Client: The target is FCP1 homology domain-containing protein from Spirochaetia, and the sequence may cover only one domain of it.
Target sequence: MKLVFDMDNTLSDDFGNKLRPGIKPLLERLKKEGHSLILWTNSGRARAIEILKRNELYEFFDTRIYREDYDPENKKLMKDISLIQADILIDDDPAEIAFNQKNKQKAILVKAYRGKEVETDEEETLKIYKAIQKVNKPFWLF
The starting binder is a minibinder of 80 residues.
Starting binder sequence: GISQEQEDAVRAYYERRAERRSREVERRFRREDRAARRRGASPEELIARVIRFIQALDKIYSEEVDKMFEALDLLRALNA

Here is the predicted structure of the unmutated complex.
Amino acid sequence: MKLVFDMDNTLSDDFGNKLRPGIKPLLERLKKEGHSLILWTNSGRARAIEILKRNELYEFFDTRIYREDYDPENKKLMKDISLIQADILIDDDPAEIAFNQKNKQKAILVKAYRGKEVETDEEETLKIYKAIQKVNKPFWLF
Amino acid sequence: GISQEQEDAVRAYYERRAERRSREVERRFRREDRAARRRGASPEELIARVIRFIQALDKIYSEEVDKMFEALDLLRALNA
Repeated sequence: MKLVFDMDNTLSDDFGNKLRPGIKPLLERLKKEGHSLILWTNSGRARAIEILKRNELYEFFDTRIYREDYDPENKKLMKDISLIQADILIDDDPAEIAFNQKNKQKAILVKAYRGKEVETDEEETLKIYKAIQKVNKPFWLF
Repeated sequence: GISQEQEDAVRAYYERRAERRSREVERRFRREDRAARRRGASPEELIARVIRFIQALDKIYSEEVDKMFEALDLLRALNA
């Protein structure tokens, strides 16, 4: 599947200083399972690239979409994942989730990561993985 | 160490270089996108062209960010 990930508060804290615990193993596993990973962030290109490289996340993604690519005039355009034929959005912003769900796209709301070291971050990445697997679930299970 | 003002100046310098390098790629994309639309290119082709353009910009900025890191490391070492 083609999986779209947000950066701020999904992969990292607000400032790109800490990564959500368990996020790198999740991304590694999804790639090993044959998924295509796409970054789609409202962050500016230079800032996002710096954060991704500083945290060794840059190479996980086949494509990276920054604010300048889809919303260059900062008009609050939504991340319509159908425009790139993606399968699932993973994002902490309820508005992005609701928009894609209304547009009949799969979207997984994640708890915003704020840089606290909380014991449940493995639980959140496990929830993300399970939600992705549900979309991939064979129809014979229904 | 270096000051925040010096750090910001280095970031601005490399961002400006990336912007200059990006202008030709942007002009080429706009010309090719208009031409493809005039030919009635499929939605799939138009999407692929946008993705290739985004990847070309990404590469330019990635290279300039790497050079920025090298410059910052050098300045910090000289002021240690």
Where does the binder sit?

Consultant: On a mixed surface. Target helices supply R45, A46, I49, E50, K53, R54, Y58, E68, D69, L83 and I84; strands supply T63, R64 and I65; loops supply D62, Y66 and Q85. Much of it is basic, with greasy patches between. The binder's second helix does most of the work. Its D58 pairs with target R64 and hydrogen-bonds to target Y58 and Y66, D66 pairs with K53, and Y61 and V65 cover I49. From helix 1, R11 pairs with E50 and E15 rests on A46. All of this, structures and binding outcomes alike, is computed, and only experiments could confirm it.

Client: Trial 1 makes four edits: E to D at position 44, D to Q at position 58, Y to Q at position 61 and F to M at position 69. Do they make the binder bind the target better?

Consultant: No, it is predicted to bind far worse, so the starting design remains the current lead. The model no longer finds a dependable docked position. Before the edits, D58 held R64, Y58 and Y66, Y61 lay on R45, A46 and I49, F69 covered E50 and K53, and E44 only grazed Q85. A likely factor is that Q58 has no charge to offer R64, but the four edits can't be separated.

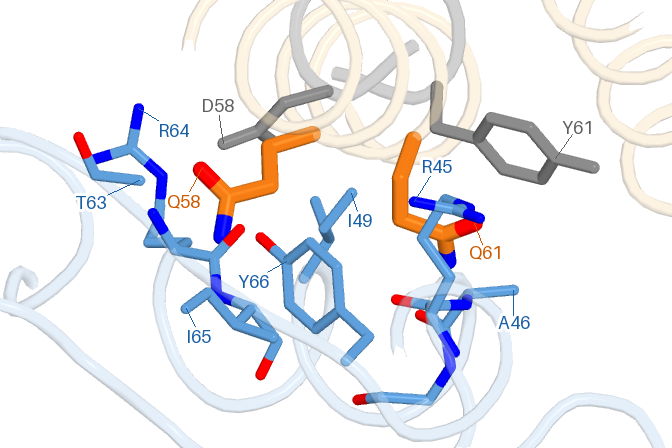
Close-up of D58Q and Y61Q laid onto the earlier design's pose, old side chains gray, new ones orange and target residues blue, including R45, I49, R64 and Y66. Here and below, any dashes link polar atoms that lie close in one sampled model; the discussion ignores those that don't recur across predictions.

Client: Trial 2 is a single edit, D to V at position 58. A help, a hindrance, or neither?

Consultant: A hindrance, and a large one by prediction; the current lead stays. D58 makes a salt bridge with target R64 and hydrogen bonds to Y58 and Y66. With V58 the model can't place the binder reliably. Nothing else changes here, so the loss belongs to this edit. Valine can neither pair with an arginine nor hydrogen-bond through its side chain, which probably explains it.

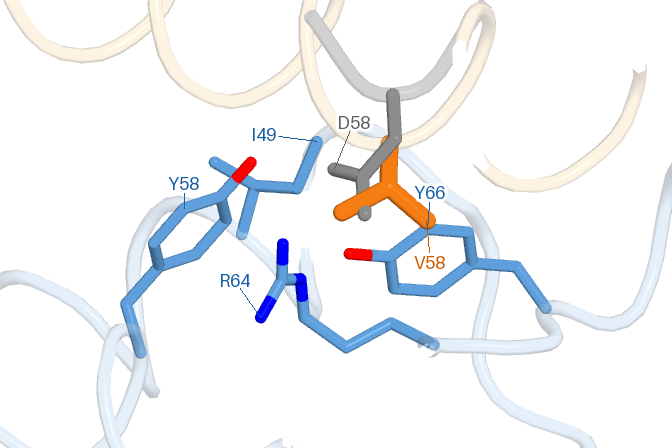
Close-up of D58V laid onto the earlier design's pose, with target residues I49, Y58, R64 and Y66.

Client: Trial 3 combines E to Q at position 15, D to E at position 58, Y to E at position 61 and V to F at position 65. Might this variant be expected to bind more poorly?

Consultant: Yes, much poorer binding is expected, and the current lead stands. Again no trustworthy docking emerges. Previously E15 rested on A46, Y61 on R45, A46 and I49, and V65 on I49 and K53. E58 keeps the negative charge, so lost charge there can't be the reason. One suspect is E61, which puts an acid where an aromatic ring had covered A46 and I49, but the bundle doesn't isolate it.

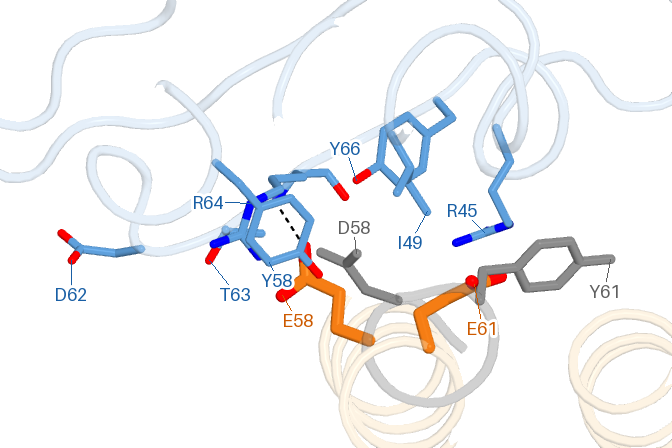
Close-up of D58E and Y61E, with target residues including R45, I49, Y58, R64 and Y66.

Client: Trial 4 has two edits in helix 2: V to E at position 65 and D to E at position 66. Do they improve binding?

Consultant: No, binding is predicted to be far worse, and the current lead is unchanged. V65 lay against target I49 and K53, while D66 formed a salt bridge with K53. The variant has no docked arrangement the model trusts. E66 is still acidic, so the likelier trouble is E65, a charged side chain where a greasy one met I49. That remains an inference, since the edits came together.

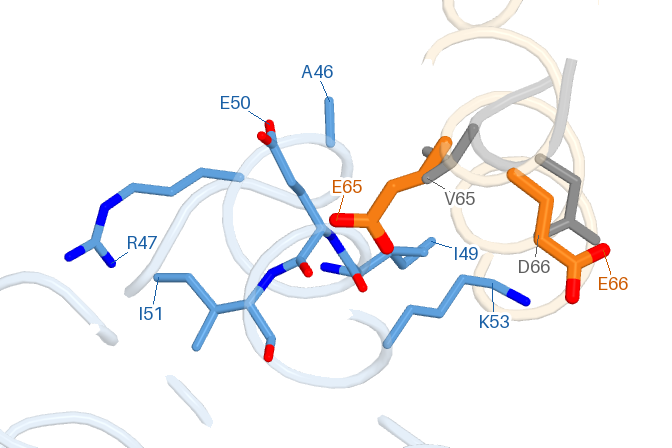
Close-up of V65E and D66E laid onto the earlier design's pose, with target residues A46, R47, I49, E50, I51 and K53.

Client: Trial 5 takes E to L at position 44, Q to E at position 55, S to A at position 62 and D to I at position 66. What is your verdict: help, hindrance or neither?

Consultant: A hindrance, with a large predicted loss; the current lead holds. Q55 had hydrogen-bonded to T63 and to the backbone of D62, S62 to K53, and D66 had paired with K53. E44 hardly met the target. The predicted docking falls apart. A62 and I66 both give up polar groups that faced the positively charged K53, a plausible cause, though the share of each edit is unknown.

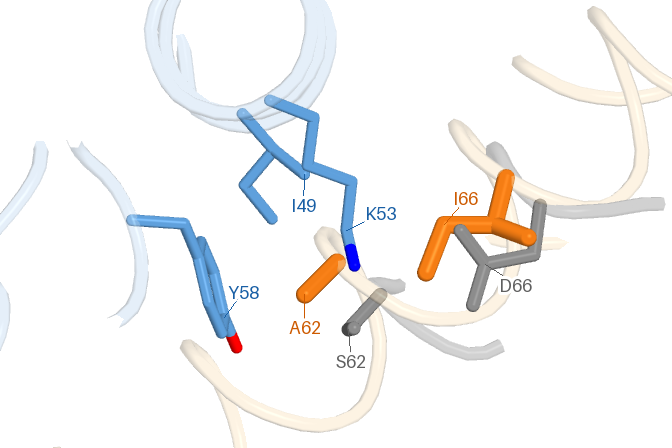
Close-up of S62A and D66I laid onto the earlier design's pose, with target residues I49, K53 and Y58.

Client: Trial 6 pairs I to V at position 54 with F to Y at position 69. Should we expect poorer binding?

Consultant: Yes, poorer binding is predicted, though this time the binder still docks. The current lead stays. V54 keeps I54's contact with D69 and adds I65. Y69 gains a hydrogen bond to E50 but loses F69's contact with K53. Elsewhere, I47 picks up L83 while E15 leaves A46. Gains and losses look roughly even, so the contacts don't clearly account for the result.

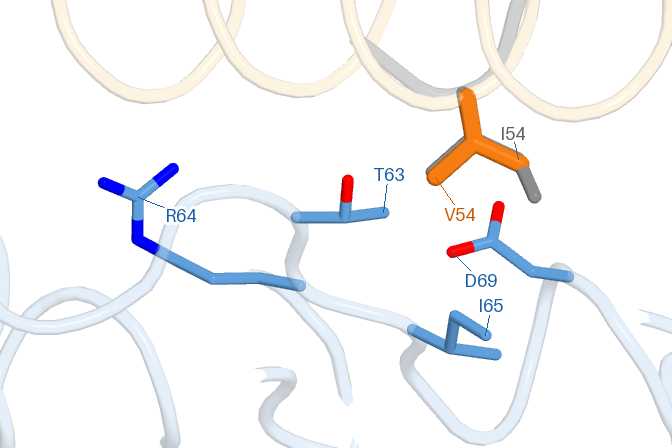
Close-up of I54V, with target residues T63, R64, I65 and D69.

Client: Trial 7 brings Q to R at position 55, D to S at position 58, Y to F at position 61 and F to M at position 69. Does the binder bind better?

Consultant: No, far worse by prediction, and the current lead stands. The model loses its confidence in any placement. Q55's bonds to T63 and the D62 backbone, D58's links to R64, Y58 and Y66, and the two aromatic contacts can no longer be relied on. S58 is polar but uncharged, so it can't replace the salt bridge with R64. That fits the loss seen with valine there, although the other three edits may contribute.

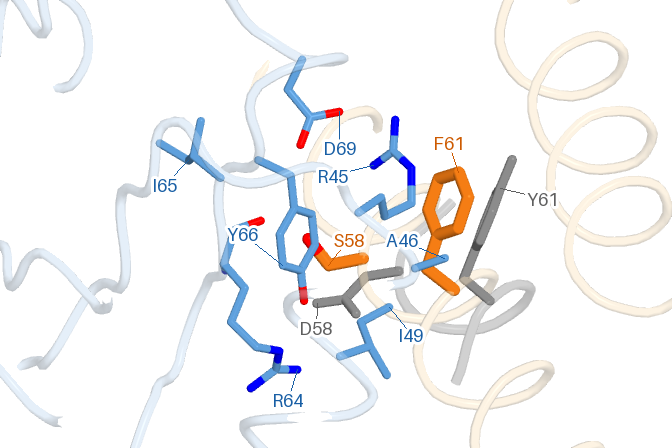
Close-up of D58S and Y61F laid onto the earlier design's pose, with target residues including R45, A46, I49, R64 and Y66.

Client: Trial 8 changes I to L at position 47 and Y to F at position 61. A help, a hindrance, or neither?

Consultant: A help: binding is predicted to improve, and this variant becomes the current lead. I47 touched only Q85; L47 reaches I84 as well. F61 stays on R45 and A46 but gives up Y61's contact with I49. Leucine against I84 is a sound greasy match, which may be part of the gain. The two edits share the credit, because neither was tried alone.

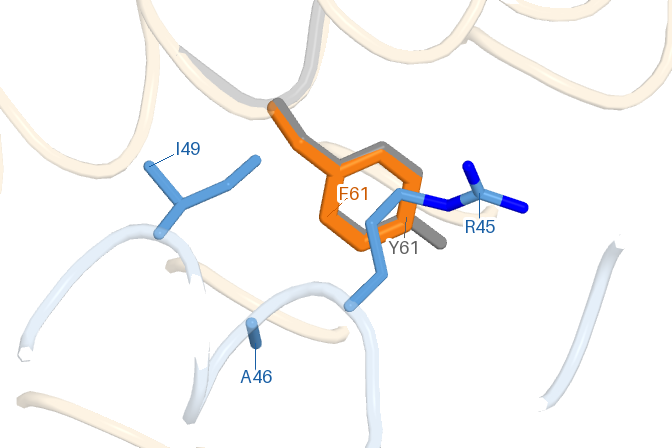
Close-up of Y61F, with target residues R45, A46 and I49.

Client: On that lead, trial 9 makes Q to R at position 55 and N to L at position 79. Might it bind more poorly?

Consultant: Yes, poorer binding is expected, and the current lead stays. R55 keeps Q55's hydrogen bond to T63, in the strand. Position 79, near the end of helix 2, has no steady target contact before or after. The interface therefore gives no clear reason for the loss, and the pair can't be untangled.

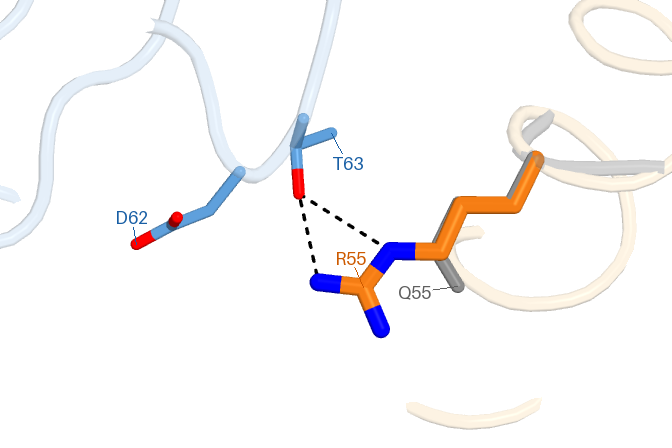
Close-up of Q55R, with target residues D62 and T63.

Client: Trial 10 combines L to H at position 57, D to E at position 58, F to V at position 61 and F to L at position 69. Does it bind the target better?

Consultant: No, it is predicted to bind far worse, so the current lead is kept. Yet the binder still docks, and E58 retains every contact of D58. H57 adds a hydrogen bond to R45, and V61 regains I49. Against that, L69 loses K53, E15 leaves A46, Q55 drops its bond to T63, and S62 no longer touches Y58. V61 and L69 both replace aromatic rings, which may weaken the packing, but the size of the drop isn't fully explained.

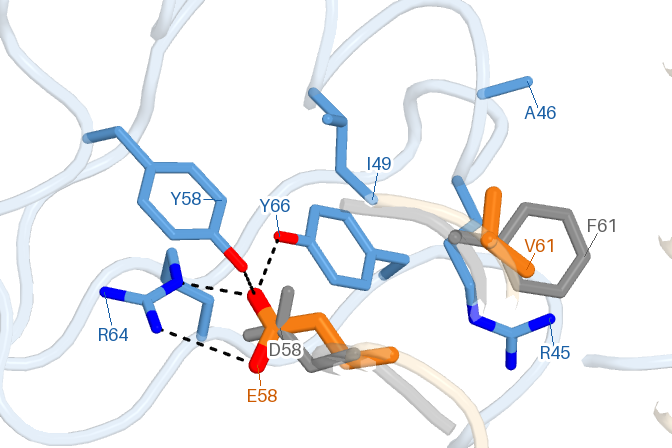
Close-up of D58E and F61V, with target residues R45, A46, I49, Y58, R64 and Y66.

Client: Trial 11 is E to A at position 5, in helix 1. What is your verdict?

Consultant: Neither, really: predicted binding stays about the same, and the current lead isn't replaced. Neither E5 nor A5 has a steady contact with the target. Removing a charge this far from the interface would be expected to matter little.

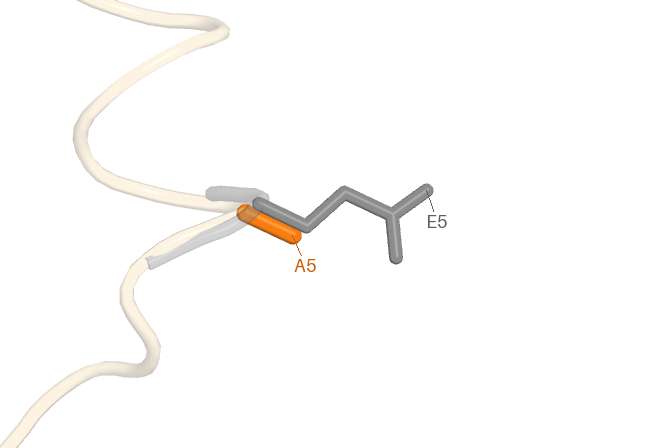
Close-up of E5A, with no target residue close enough to be drawn.

Client: Trial 12 edits both helices: R to Q at position 11, E to D at position 15, I to L at position 54 and L to E at position 57. Is poorer binding likely?

Consultant: Yes, much poorer binding is predicted, and the current lead remains. The model can't settle the binder on the site. R11 had paired with E50, though it also sat near the like-charged R54. E15 touched A46, I54 touched D69 and L57 lay on R45. Q11 has no charge to pair with E50, a reasonable partial cause, but the bundle hides how much each edit costs.

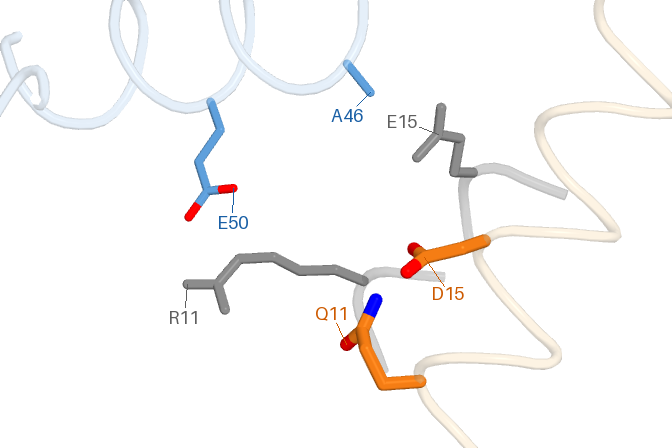
Close-up of R11Q and E15D laid onto the earlier design's pose, with target residues A46 and E50.

Client: Trial 13 is F to M at position 69 alone. Does that make the binder bind better?

Consultant: Yes, predicted binding goes up, and M69 joins the current lead. F69 lay on E50 and K53; M69 keeps both and adds R54. Around it, V65 moves from K53 to E50, D66 gains packing on K53, and E15 loses A46. Methionine's flexible chain may suit the long side chains of K53 and R54. As a single edit, it earns the gain itself.

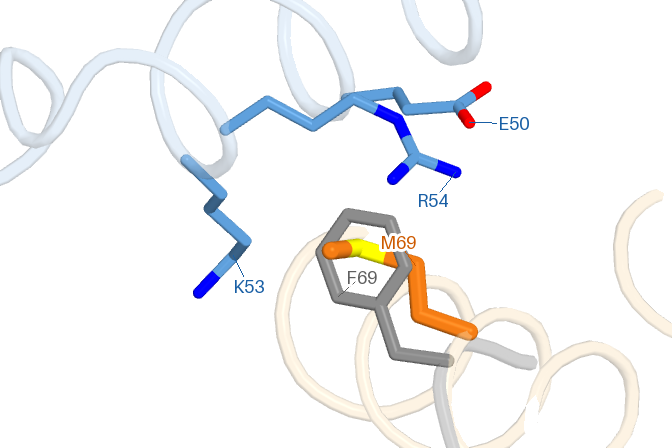
Close-up of F69M, with target residues E50, K53 and R54.

Client: Trial 14 applies V to K at position 50, F to H at position 53, Q to R at position 55 and E to P at position 70. Help, hindrance or neither?

Consultant: A help, by prediction, and all four edits enter the current lead. V50 had no steady contact, while K50 hydrogen-bonds to the backbone of D69. R55 keeps the bond to T63 but gives up the one to D62's backbone. Positions 53 and 70 touch nothing steadily before or after. Elsewhere, D73 gains a salt bridge with R54. The new polar links at K50 and D73 may help, but no single edit can claim the gain.

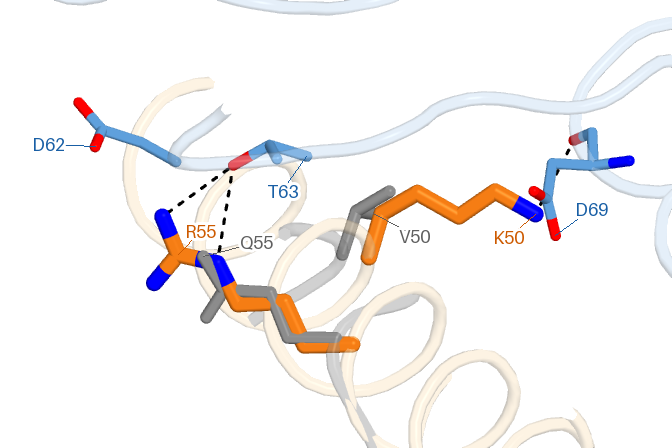
Close-up of Q55R and V50K, with target residues D62, T63 and D69.

Client: Trial 15 takes S to Y at position 62. Might it bind more poorly?

Consultant: Yes, poorer binding is expected, and the current lead stays. Y62 keeps S62's hydrogen bond to K53 and its contact with Y58, and adds packing on K53. D58 even gains a salt bridge with R45, though it loses its packing on R64. On contacts alone this looks favorable. Tyrosine is much larger than serine, so crowding is possible, but the contacts don't demonstrate it.

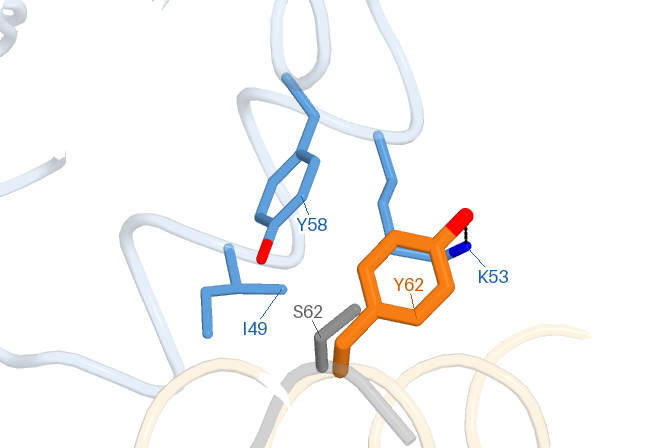
Close-up of S62Y, with target residues I49, K53 and Y58.

Client: Trial 16 makes D to N at position 58 and V to I at position 65. Does binding improve?

Consultant: No, it is predicted to be far worse; the current lead is unchanged. N58 hydrogen-bonds to R45 and to the backbone of R64, but the salt bridge with R64 is gone, as are the bonds to Y58 and Y66. I65 keeps I49 and E50 and adds A46. Asparagine is close to aspartate in size but uncharged, so the missing charge is the likeliest culprit, with I65's share untested.

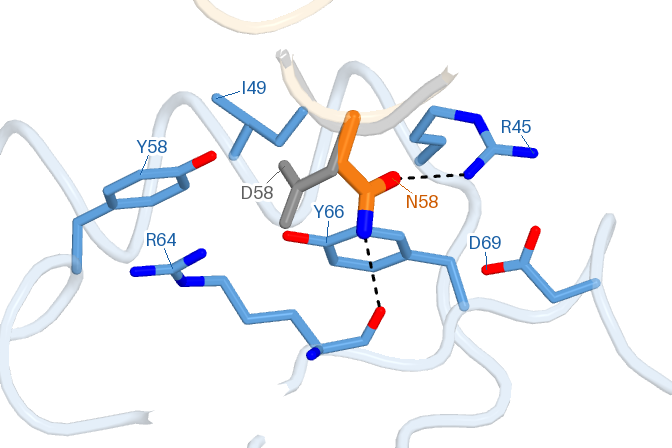
Close-up of D58N, with target residues R45, I49, Y58, R64, Y66 and D69.

Client: Trial 17 sets I to L at position 54 and D to R at position 66. Your verdict?

Consultant: A hindrance, with a large predicted loss, so the current lead holds. L54 still touches D69. R66, however, replaces a salt bridge with K53 by two positive charges side by side, which probably hurts. K50's bond to D69, I51's contact with T63 and R55's bond to T63 also vanish. D58 gains a salt bridge with R45, apparently not enough to compensate.

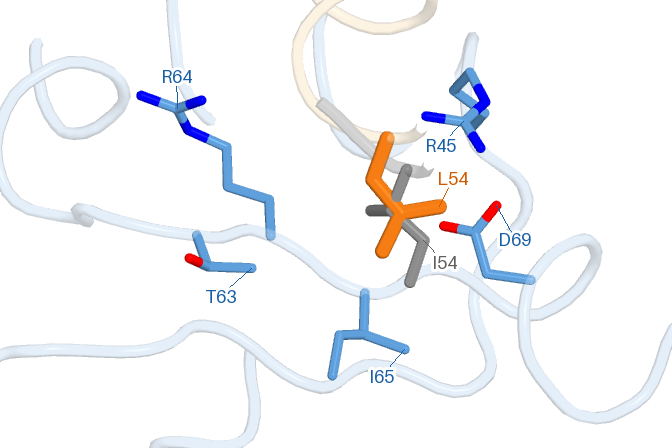
Close-up of I54L, with target residues R45, T63, R64, I65 and D69.

Client: Trial 18 puts L to D at position 47 and I to L at position 51. Should poorer binding be expected?

Consultant: Yes, far poorer, by prediction, and the current lead stays. L47 had covered I84 and Q85, and I51 had touched T63. With both changed, the docking becomes unreliable. D47 sets a charge against the greasy I84, a poor match, while L51 remains greasy. Suspicion falls on D47, without proof.

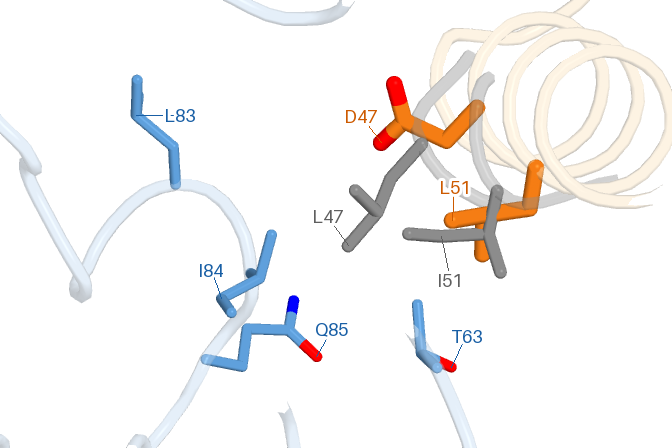
Close-up of L47D and I51L, with target residues T63, L83, I84 and Q85.

Client: Trial 19 combines E to Q at position 15, L to V at position 47, I to L at position 54 and L to F at position 57. Does the binder bind better?

Consultant: No, binding is predicted to be far worse, and the current lead stands. V47 keeps I84 and Q85, and L54 adds I65 to D69. But Q15 now only brushes A46, and F57 only brushes R45. K50's bond to D69, I51's contact with T63 and M68's with E50 disappear. The bulkier F57 may fit less well beside R45, though the bundle leaves that open.

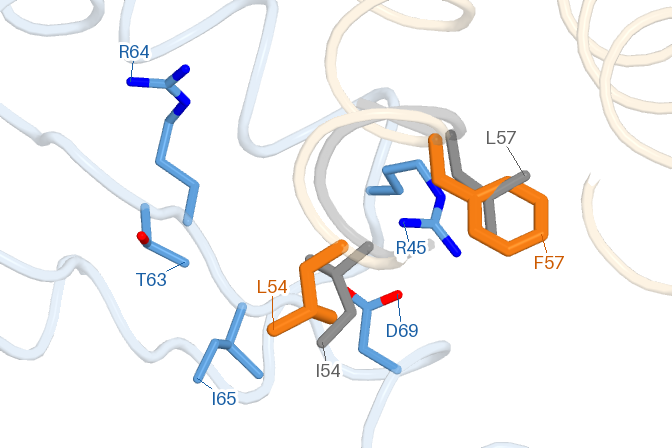
Close-up of I54L and L57F, with target residues R45, T63, R64, I65 and D69.

Client: Which design is best overall?

Consultant: The one from trial 14, predicted to bind far better than the start. It carries L47, K50, H53, R55, F61, M69 and P70.
Final binder sequence: GISQEQEDAVRAYYERRAERRSREVERRFRREDRAARRRGASPEELLARKIRHIRALDKIFSEEVDKMMPALDLLRALNA

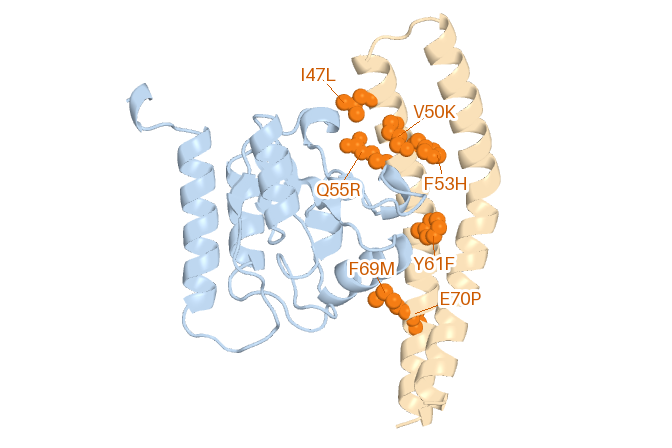
The whole final complex, target pale blue and binder pale orange, with the side chains that differ from the start shown as orange spheres.

Client: What does this target want from a binder?

Consultant: The predictions favor an acid at the center. Keep D58 facing R64, Y58 and Y66: valine alone there is very costly, and every bundle that changes D58 loses heavily, even when glutamate preserves its contacts. Keep D66 acidic towards K53, and avoid a positive charge there. R11 opposite E50 and D73 opposite R54 look useful, though neither is proven alone.

Around those charges, the predictions favor fitted greasy side chains. Leucine at 47 suits I84 and Q85, and an acid there is a poor bet. An aromatic at 61 suits R45 and A46, with phenylalanine part of a winning pair. Valine at 65 is the safest choice beside I49, isoleucine at 54 beside D69, and leucine at 57 beside R45, since every bundle that altered them lost. Methionine at 69 is the clearest gain, as it helped alone.

S62 should stay small, because tyrosine alone weakens predicted binding. K50 and R55 belong to a winning set, but R55 also appears in losing ones, so its value depends on its company. Position 5 seems free to vary. Above all, avoid judging by contact lists alone: several variants keep or gain contacts and are still predicted to bind worse.